Side-chain requirements of a nanobody against a bacterial Fido domain-containing protein

The site examined here, on a bacterial Fido domain-containing protein, poses a problem of mixed chemistry. Its helices and loops set hydrophobic side chains among amides and charges, so a binder must cover nonpolar surface without burying polar groups that lack a partner. All structures are modeled, and every effect on binding is a prediction drawn from them.

The target sequence is: MNYLYPDQVLYIHDQVVAVSGGSLGLRDRSILESAVFRPQSSFGGLDLYPDLFTKAAVLCHSLILNHPFVDANKRAAYETLRVFLQINGRDISAKDGDKFDMLLAVSEKKMTVDQIAAWLEAHTKPLR

The starting binder, a nanobody, is: EVQLVESGGGLVQAGGSLRLSCVASGITSISDLMAWYRQPPGNERDWVATIFLGIPYYADSVKGRFTVSRDNAKNTLYLQMNSLEPEDTATYYCWDSARDIWGQGTLVTVSS

Folding the sequences together gives this model.
């Protein structure tokens, strides 16, 4: 299992802003770190999120709801999710409308981690 | 204009090695998130390796055999491919994430 680091997620956010607009700025580094490291959480020596799609869902959910950035949190969360799945051998294949609907639903607290994971499994292809 | 040009492909016997290069022109530096992909004949493009802020990542099928690296002074991304197998036969593409551009590809054929 391959994981991203907080500085990589910050880099992704800054590139998203550069391409599509919005304001730069990190509200709180510890909030970013909490979101980025949450997929690696354990309890009693057991991996709290053992499944790849659940790890990706937790990462996306935490980035959107915790709002570590001043702006572009949803777009940064989606691009971070794409890179995370890529370095773990999966490729997201979703229409722009479907991805926007998912991100909006997450931000409105209408999707659980398990529902996000199911959405991801339905919209990704294996890489070899 | 901005272009990525791959080179170093060719015909090689199984167990052999090749070093691929991806040279960027029309820019001062390649992005901090760069990747290699490959497209086997008649198949979809597969992820091979990523280098992101100096940290390398590899597909399971190439881990331990391939090494991604970069030379910032030459605006070049490398892929060192060792212990090549017939299933490594593909056209290899370089991708720059910041600019979302691909090279035209370099063909690697692994025989026997």
């Amino acid at each position: 299992m391959n994981y991203l680091y907080p500085d990589q997620v910050l880099y992704i956010h800054d590139q998203v802003v550069a391409v599509s607009g919005g304001s730069l700025g990190l509200r709180d580094r510890s909030i970013l770190e909490s979101a980025v490291f949450r997929p690696q959480s354990s309890f009693g020596g057991l991996d709290l999120y053992p499944d790849l799609f659940t790890k990706a869902a937790v990462l996306c959910h935490s980035l959107i709801l915790n709002h570590p950035f001043v702006d572009a949190n949803k777009r940064a969360a989606y691009e971070t999710l794409r890179v995370f799945l890529q370095i773990n051998g999966r490729d997201i294949s979703a229409k722009d409308g479907d991805k926007f609907d998912m991100l909006l639903a997450v931000s409105e607290k209408k999707m659980t981690v398990d529902q996000i994971a199911a959405w991801l499994e339905a919209h990704t292809k294996p890489l070899r | 204009e901005v272009q990525l040009v791959e080179s170093g492909g060719g015909l090689v016997q199984a167990g052999g090695s090749l070093r691929l290069s991806c040279v960027a022109s029309g820019i001062t530096s390649i992005s901090d998130l760069m990747a290699w992909y490959r497209q086997p004949p008649g198949n979809e493009r597969d992820w091979v390796a990523t280098i992101f802020l100096g940290i390398p990542y590899y597909a399971d099928s190439v881990k331990g055999r391939f090494t991604v690296s970069r030379d910032n002074a030459k605006n070049t991304l490398y892929l060192q491919m060792n212990s090549l197998e017939p299933e490594d036969t593909a056209t290899y593409y370089c991708w720059d994430s910041a600019r979302d551009i691909w090279g035209q590809g370099t063909l690697v054929t692994v025989s026997s």

Residues are numbered sequentially along each chain, without an antibody numbering scheme. Each variant is made from and compared with the reference, the best design up to that point.

The first variant, T50L/Y57F, alters CDR2. Both original residues rest on target I87, and Y57 also touches target N2 and hydrogen-bonds to Q8. Carrying these changes, the binder is predicted to bind far worse than the reference. No reliable pose emerges, so the cost of a bulkier residue at 50 cannot be separated from that of the lost hydroxyl at 57.

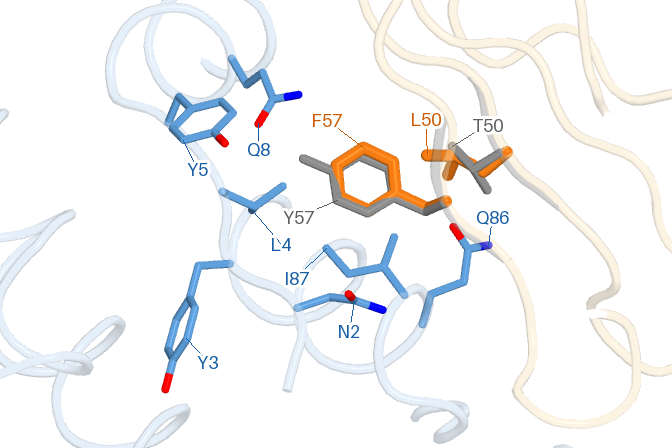
T50L/Y57F is laid onto the reference pose near target N2, Q8, Q86 and I87, with old side chains gray, new ones orange and target residues blue. The close-ups each come from a single predicted structure, whose polar contacts are dashed; the discussion ignores those that don't recur across predictions.

Y58S shortens a CDR2 residue that only grazes target N2. The computed outcome is a less stable complex. Serine grazes N2 too, and binder R45 gains a hydrogen bond to the backbone of target R128, so the contacts do not explain the decline.

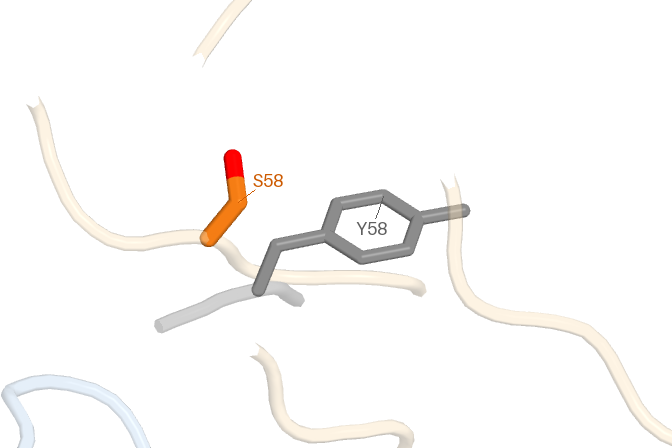
Y58S is shown with no target residue close enough to draw.

S31G/Y57L changes a CDR1 serine with no steady contact, along with the tyrosine that meets target N2, Q8 and I87. With both in place, predicted binding stays about level, and the reference is kept. The pose shifts: L57 lies against target L4 and Q8, binder D32 forms a salt bridge with target R82, and binder F52 leaves L4 and Q8. Gains and losses plausibly cancel.

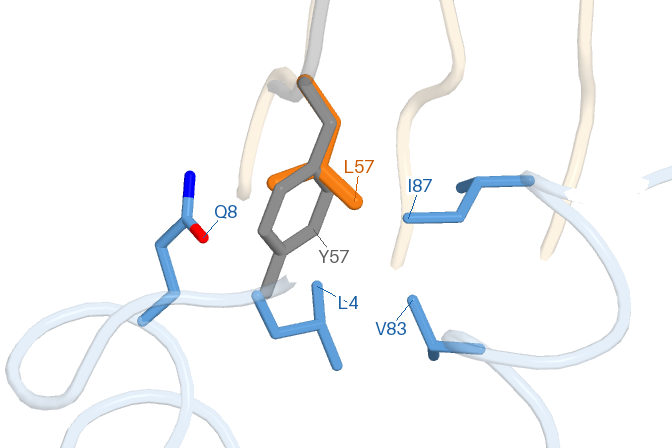
Y57L is shown beside target L4, Q8, V83 and I87, with the old binder laid onto the new pose.

D32E/R99K lengthens a CDR1 acid that brushes target Y11 and replaces a CDR3 arginine with no steady contact. Next to the reference, this variant is predicted to bind far better, and it becomes the new reference. E32 packs against Y11 and makes a backbone hydrogen bond with it, while K99 stays unengaged. Binder Y37 and T50 gain hydrogen bonds to target D91 and Q86, respectively. The extra methylene may help seat the loop on the Y11 ring, although neither change is tested alone.

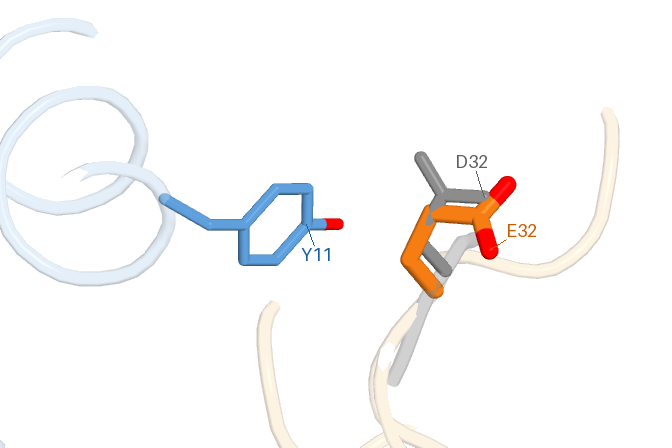
D32E is shown beside target Y11.

I55E/S97I alters a CDR2 isoleucine resting on target Y5 and a CDR3 serine hydrogen-bonded to target R82. When these changes are applied, binding should strengthen, and both are carried forward. E55 still lies on Y5, I97 only skims R82 and Q86, and binder W95 now packs against R82. That packing may offset the lost hydrogen bond, but neither change can be credited individually.

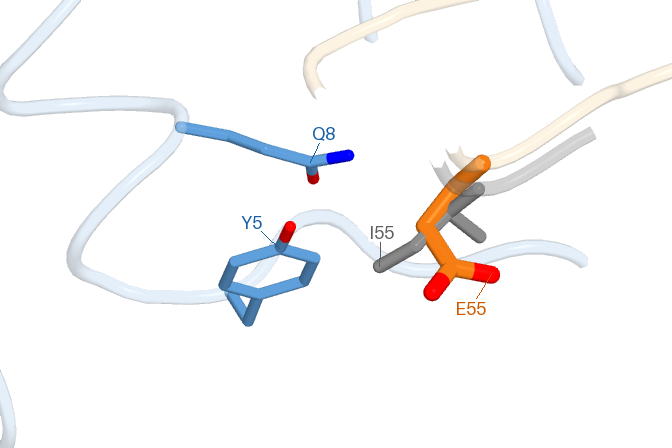
I55E is shown beside target Y5 and Q8.

F52H replaces the CDR2 ring that contacts target L4, Q8, Y11, I12 and V83 and has a backbone hydrogen bond with Q8. Carrying histidine here, the binder is expected to bind far worse, and it adopts no dependable pose. A smaller, polar ring probably suits this largely hydrophobic patch poorly.

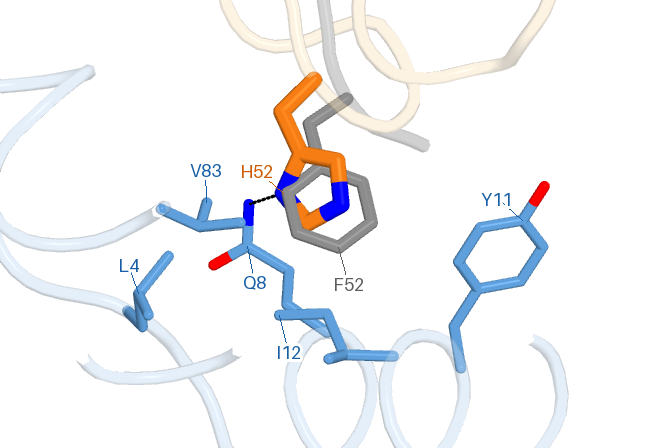
F52H is shown among target L4, Q8, Y11, I12 and V83.

S31F/F52T exchanges the same phenylalanine and enlarges a serine that now just reaches target Y11. The predicted outcome is a greatly destabilized complex, with no trustworthy pose. Threonine is probably too short to cover the patch, though the added bulk at 31 may also contribute.

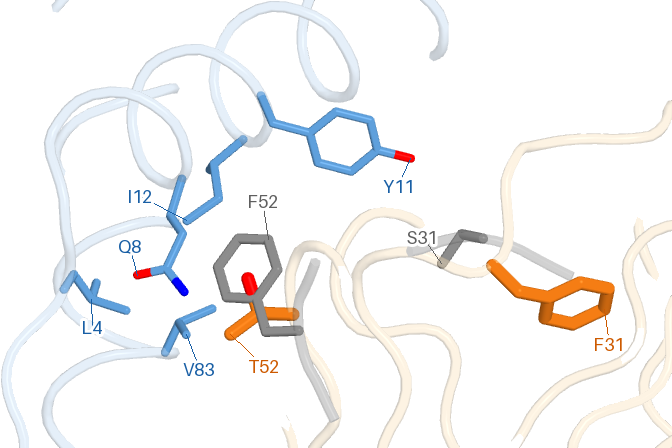
S31F/F52T is shown near target L4, Q8, Y11, I12 and V83.

L53F/W95R alters a CDR2 leucine lying on target Q8 and Y11 and the CDR3 tryptophan against target R82. With these changes in place, modeled binding falls steeply. F53 spreads onto target Y5 and D7 as well, but R95 merely grazes Q86, and binder Y37 loses its hydrogen bonds to target Q86 and D91. Repulsion between R95 and R82 is one possible cause; the wider contact at 53 does not rescue the pair.

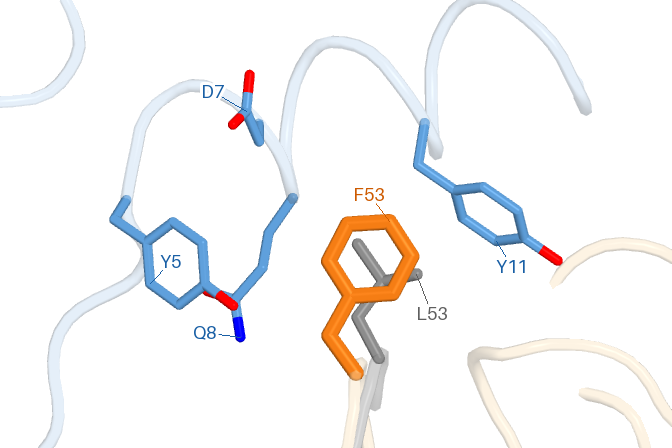
L53F is shown beside target Y5, D7, Q8 and Y11.

F52Y/Y57T adds a hydroxyl to the ring on the target's L4/I12/V83 patch and removes the ring that meets target N2, Q8 and I87. Relative to the reference, the variant is predicted to bind far worse. Its pose is uncertain, and either a buried hydroxyl or the lost packing could be responsible.

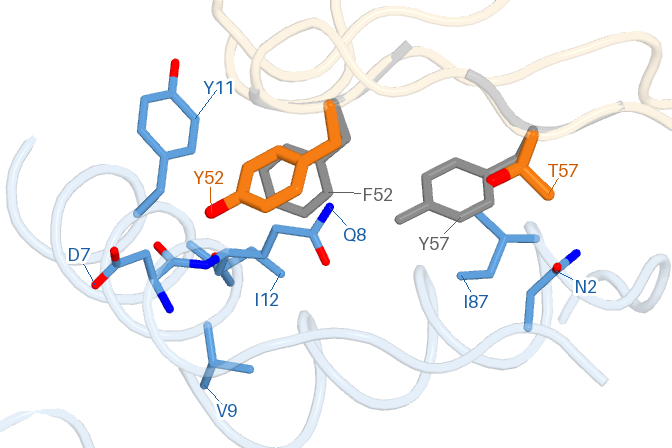
F52Y/Y57T is laid onto the reference pose near target N2, Q8, Y11, I12 and I87.

A98M extends a CDR3 alanine that touches target Q15. When it is applied, contact with the target should strengthen, and this variant becomes the reference. Methionine keeps Q15 and reaches target I12, V16 and E79, although binder W95 comes away from R82. The flexible, nonpolar chain likely fills space between helical side chains that alanine leaves empty.

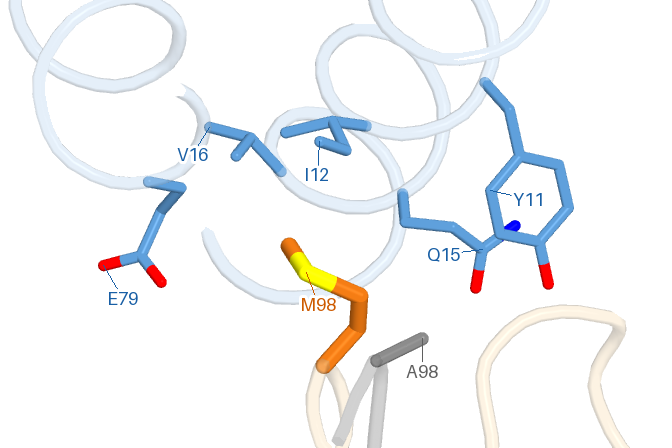
A98M is shown among target Y11, I12, Q15, V16 and E79.

Y57I puts a branched aliphatic residue in place of the tyrosine that packs on target N2 and I87 and bonds to Q8. With this change, the binder is predicted to bind far worse. I57 retains the packing partners but not the hydrogen bond, and the binder's framework loses the links from Y37 to target D91 and from E44 to target K125. Side-chain shape at 57 may influence how the whole binder sits.

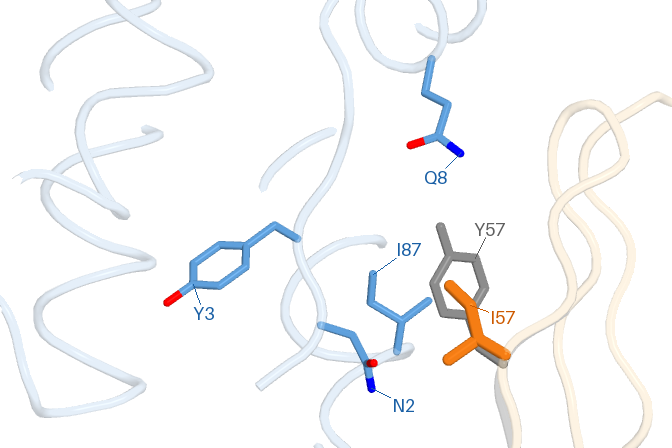
Y57I is shown near target N2, Y3, Q8 and I87.

Y57F removes only the hydroxyl from that tyrosine, its link to target Q8. In the model, the complex remains about as stable, and the reference stands. F57 still packs on target N2 and I87, while binder E55 takes up a hydrogen bond to Q8. The ring thus appears to matter more than its hydroxyl. This also casts suspicion on T50L in the first variant, though the background differs.

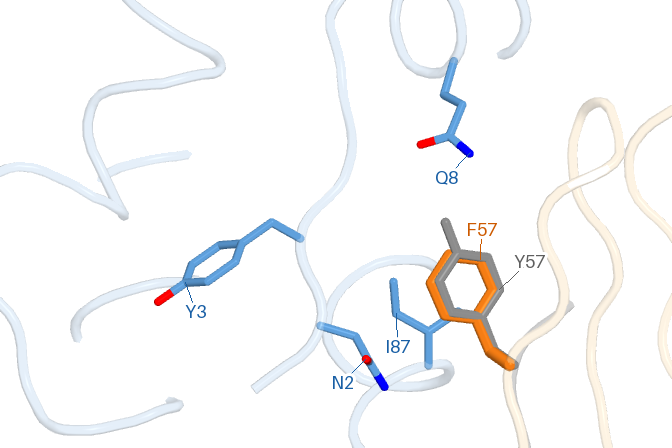
Y57F is shown near target N2, Y3, Q8 and I87.

F52Y/I97T again places tyrosine on the target's hydrophobic patch, now replacing also an isoleucine that skims target R82, V83 and Q86. With the pair in place, predicted binding drops sharply, and no pose is well defined. Tyrosine at 52 has fared badly with different companions, which suggests, without isolating it, that the hydroxyl is poorly accommodated.

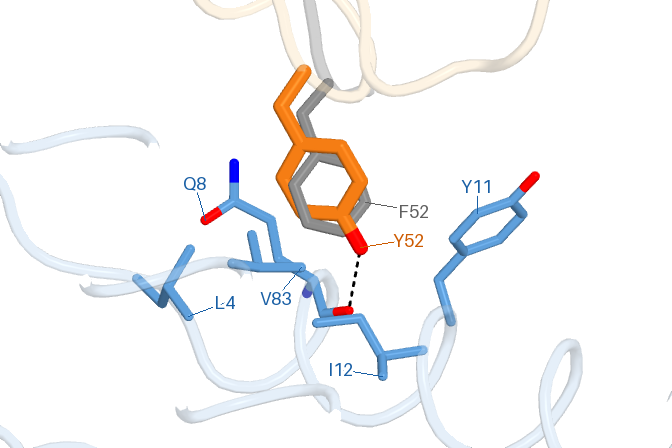
F52Y is shown among target L4, Q8, Y11, I12 and V83.

Y57K substitutes a flexible, charged chain for the ring at target N2, Q8 and I87. Next to the reference, this variant is computed to bind far worse. K57 keeps only N2, and binder Y37 loses its bonds to target Q86 and D91. Lysine is probably a poor cover for the nonpolar I87.

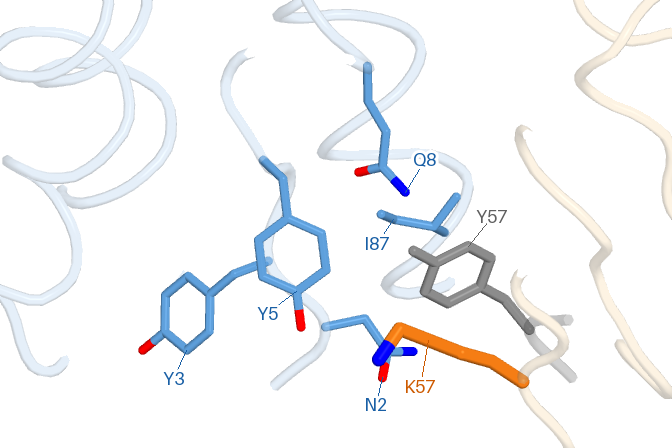
Y57K is shown near target N2, Y3, Y5, Q8 and I87.

F52N sets a small amide where phenylalanine spans target L4, Q8, Y11, I12 and V83. When this change is applied, binding should weaken greatly. No credible pose remains, consistent with a patch that needs both bulk and a nonpolar surface.

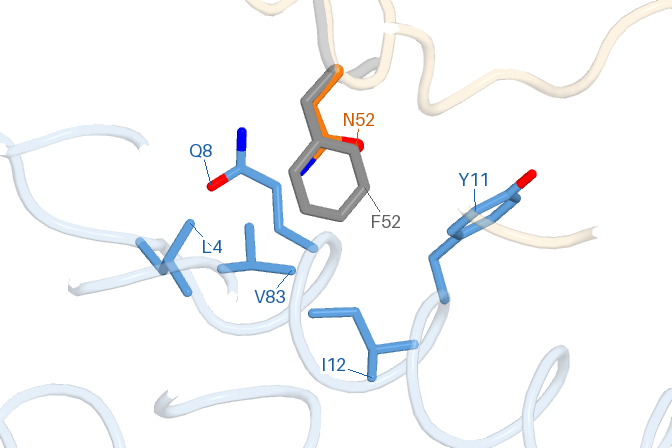
F52N is laid onto the reference pose among target L4, Q8, Y11, I12 and V83.

E32D/M98W shortens the acid on target Y11 and enlarges the methionine that contacts target I12, Q15, V16 and E79. Carrying both, the binder is expected to bind far worse. D32 still packs against Y11 and hydrogen-bonds to it, but W98 misses V16 and E79, and the framework's salt bridges to target K125 and R128 disappear. A rigid indole may not fit where methionine does, although the reversal at 32 may share the blame.

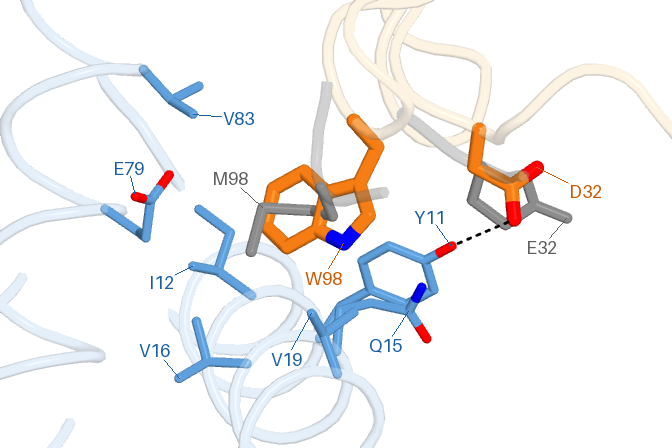
E32D/M98W is shown near target Y11, I12, Q15, V16 and E79.

L33R/L53I alters a CDR1 leucine on target V83 and the CDR2 leucine along target D7, Q8 and Y11. The predicted outcome is a much less stable complex, with no settled pose. A charge against V83 is a plausible cause, but the altered branching at 53 cannot be excluded.

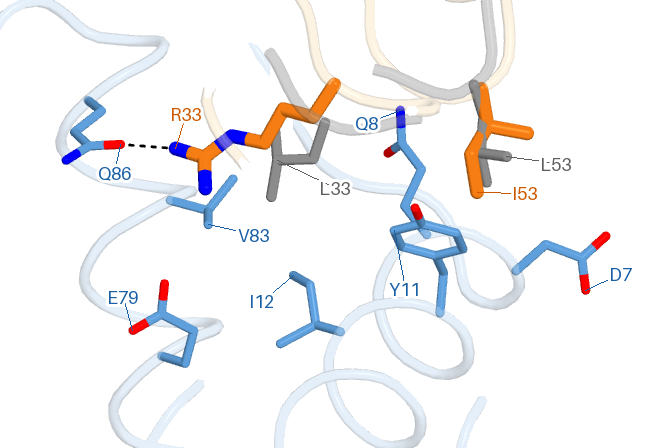
L33R/L53I is shown near target D7, Q8, Y11, I12 and V83.

The best design overall carries D32E/I55E/S97I/A98M/R99K and is predicted to bind far better than the starting nanobody, with a confidently modeled interface.

Its sequence is: EVQLVESGGGLVQAGGSLRLSCVASGITSISELMAWYRQPPGNERDWVATIFLGEPYYADSVKGRFTVSRDNAKNTLYLQMNSLEPEDTATYYCWDIMKDIWGQGTLVTVSS

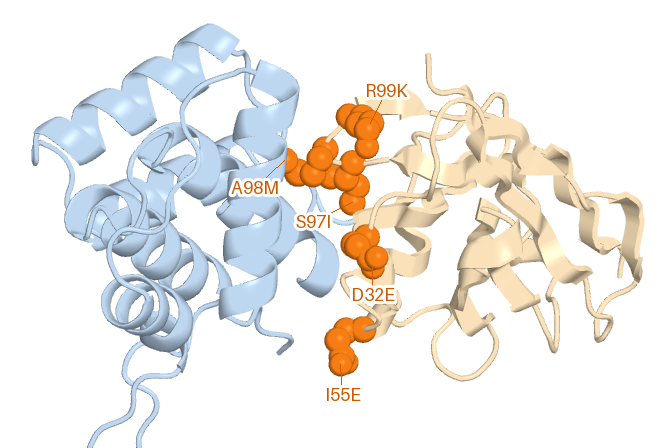
The final complex is shown with the target pale blue, the binder pale orange and the side chains that differ from the start as orange spheres.

For this target, the predictions favor a hydrophobic center with polar contacts around it. They favor phenylalanine at binder position 52, over target L4, I12 and V83; a long, flexible, nonpolar residue at 98, reaching target I12 and V16; and tyrosine or phenylalanine at 57, against target I87. Leucine at 57 is tolerated only in an early, shifted pose alongside S31G. On the weaker evidence of paired changes, they favor glutamate at 32 against target Y11, along with retention of L33, T50, L53 and W95. The best design also keeps binder Y37 bonded to target Q86 and D91, and binder E44 and D46 paired with target K125 and R128, respectively. The predictions disfavor smaller or more polar residues at 52, isoleucine or lysine at 57, serine at 58 and, less certainly, tryptophan at 98 and arginine at 33 or 95.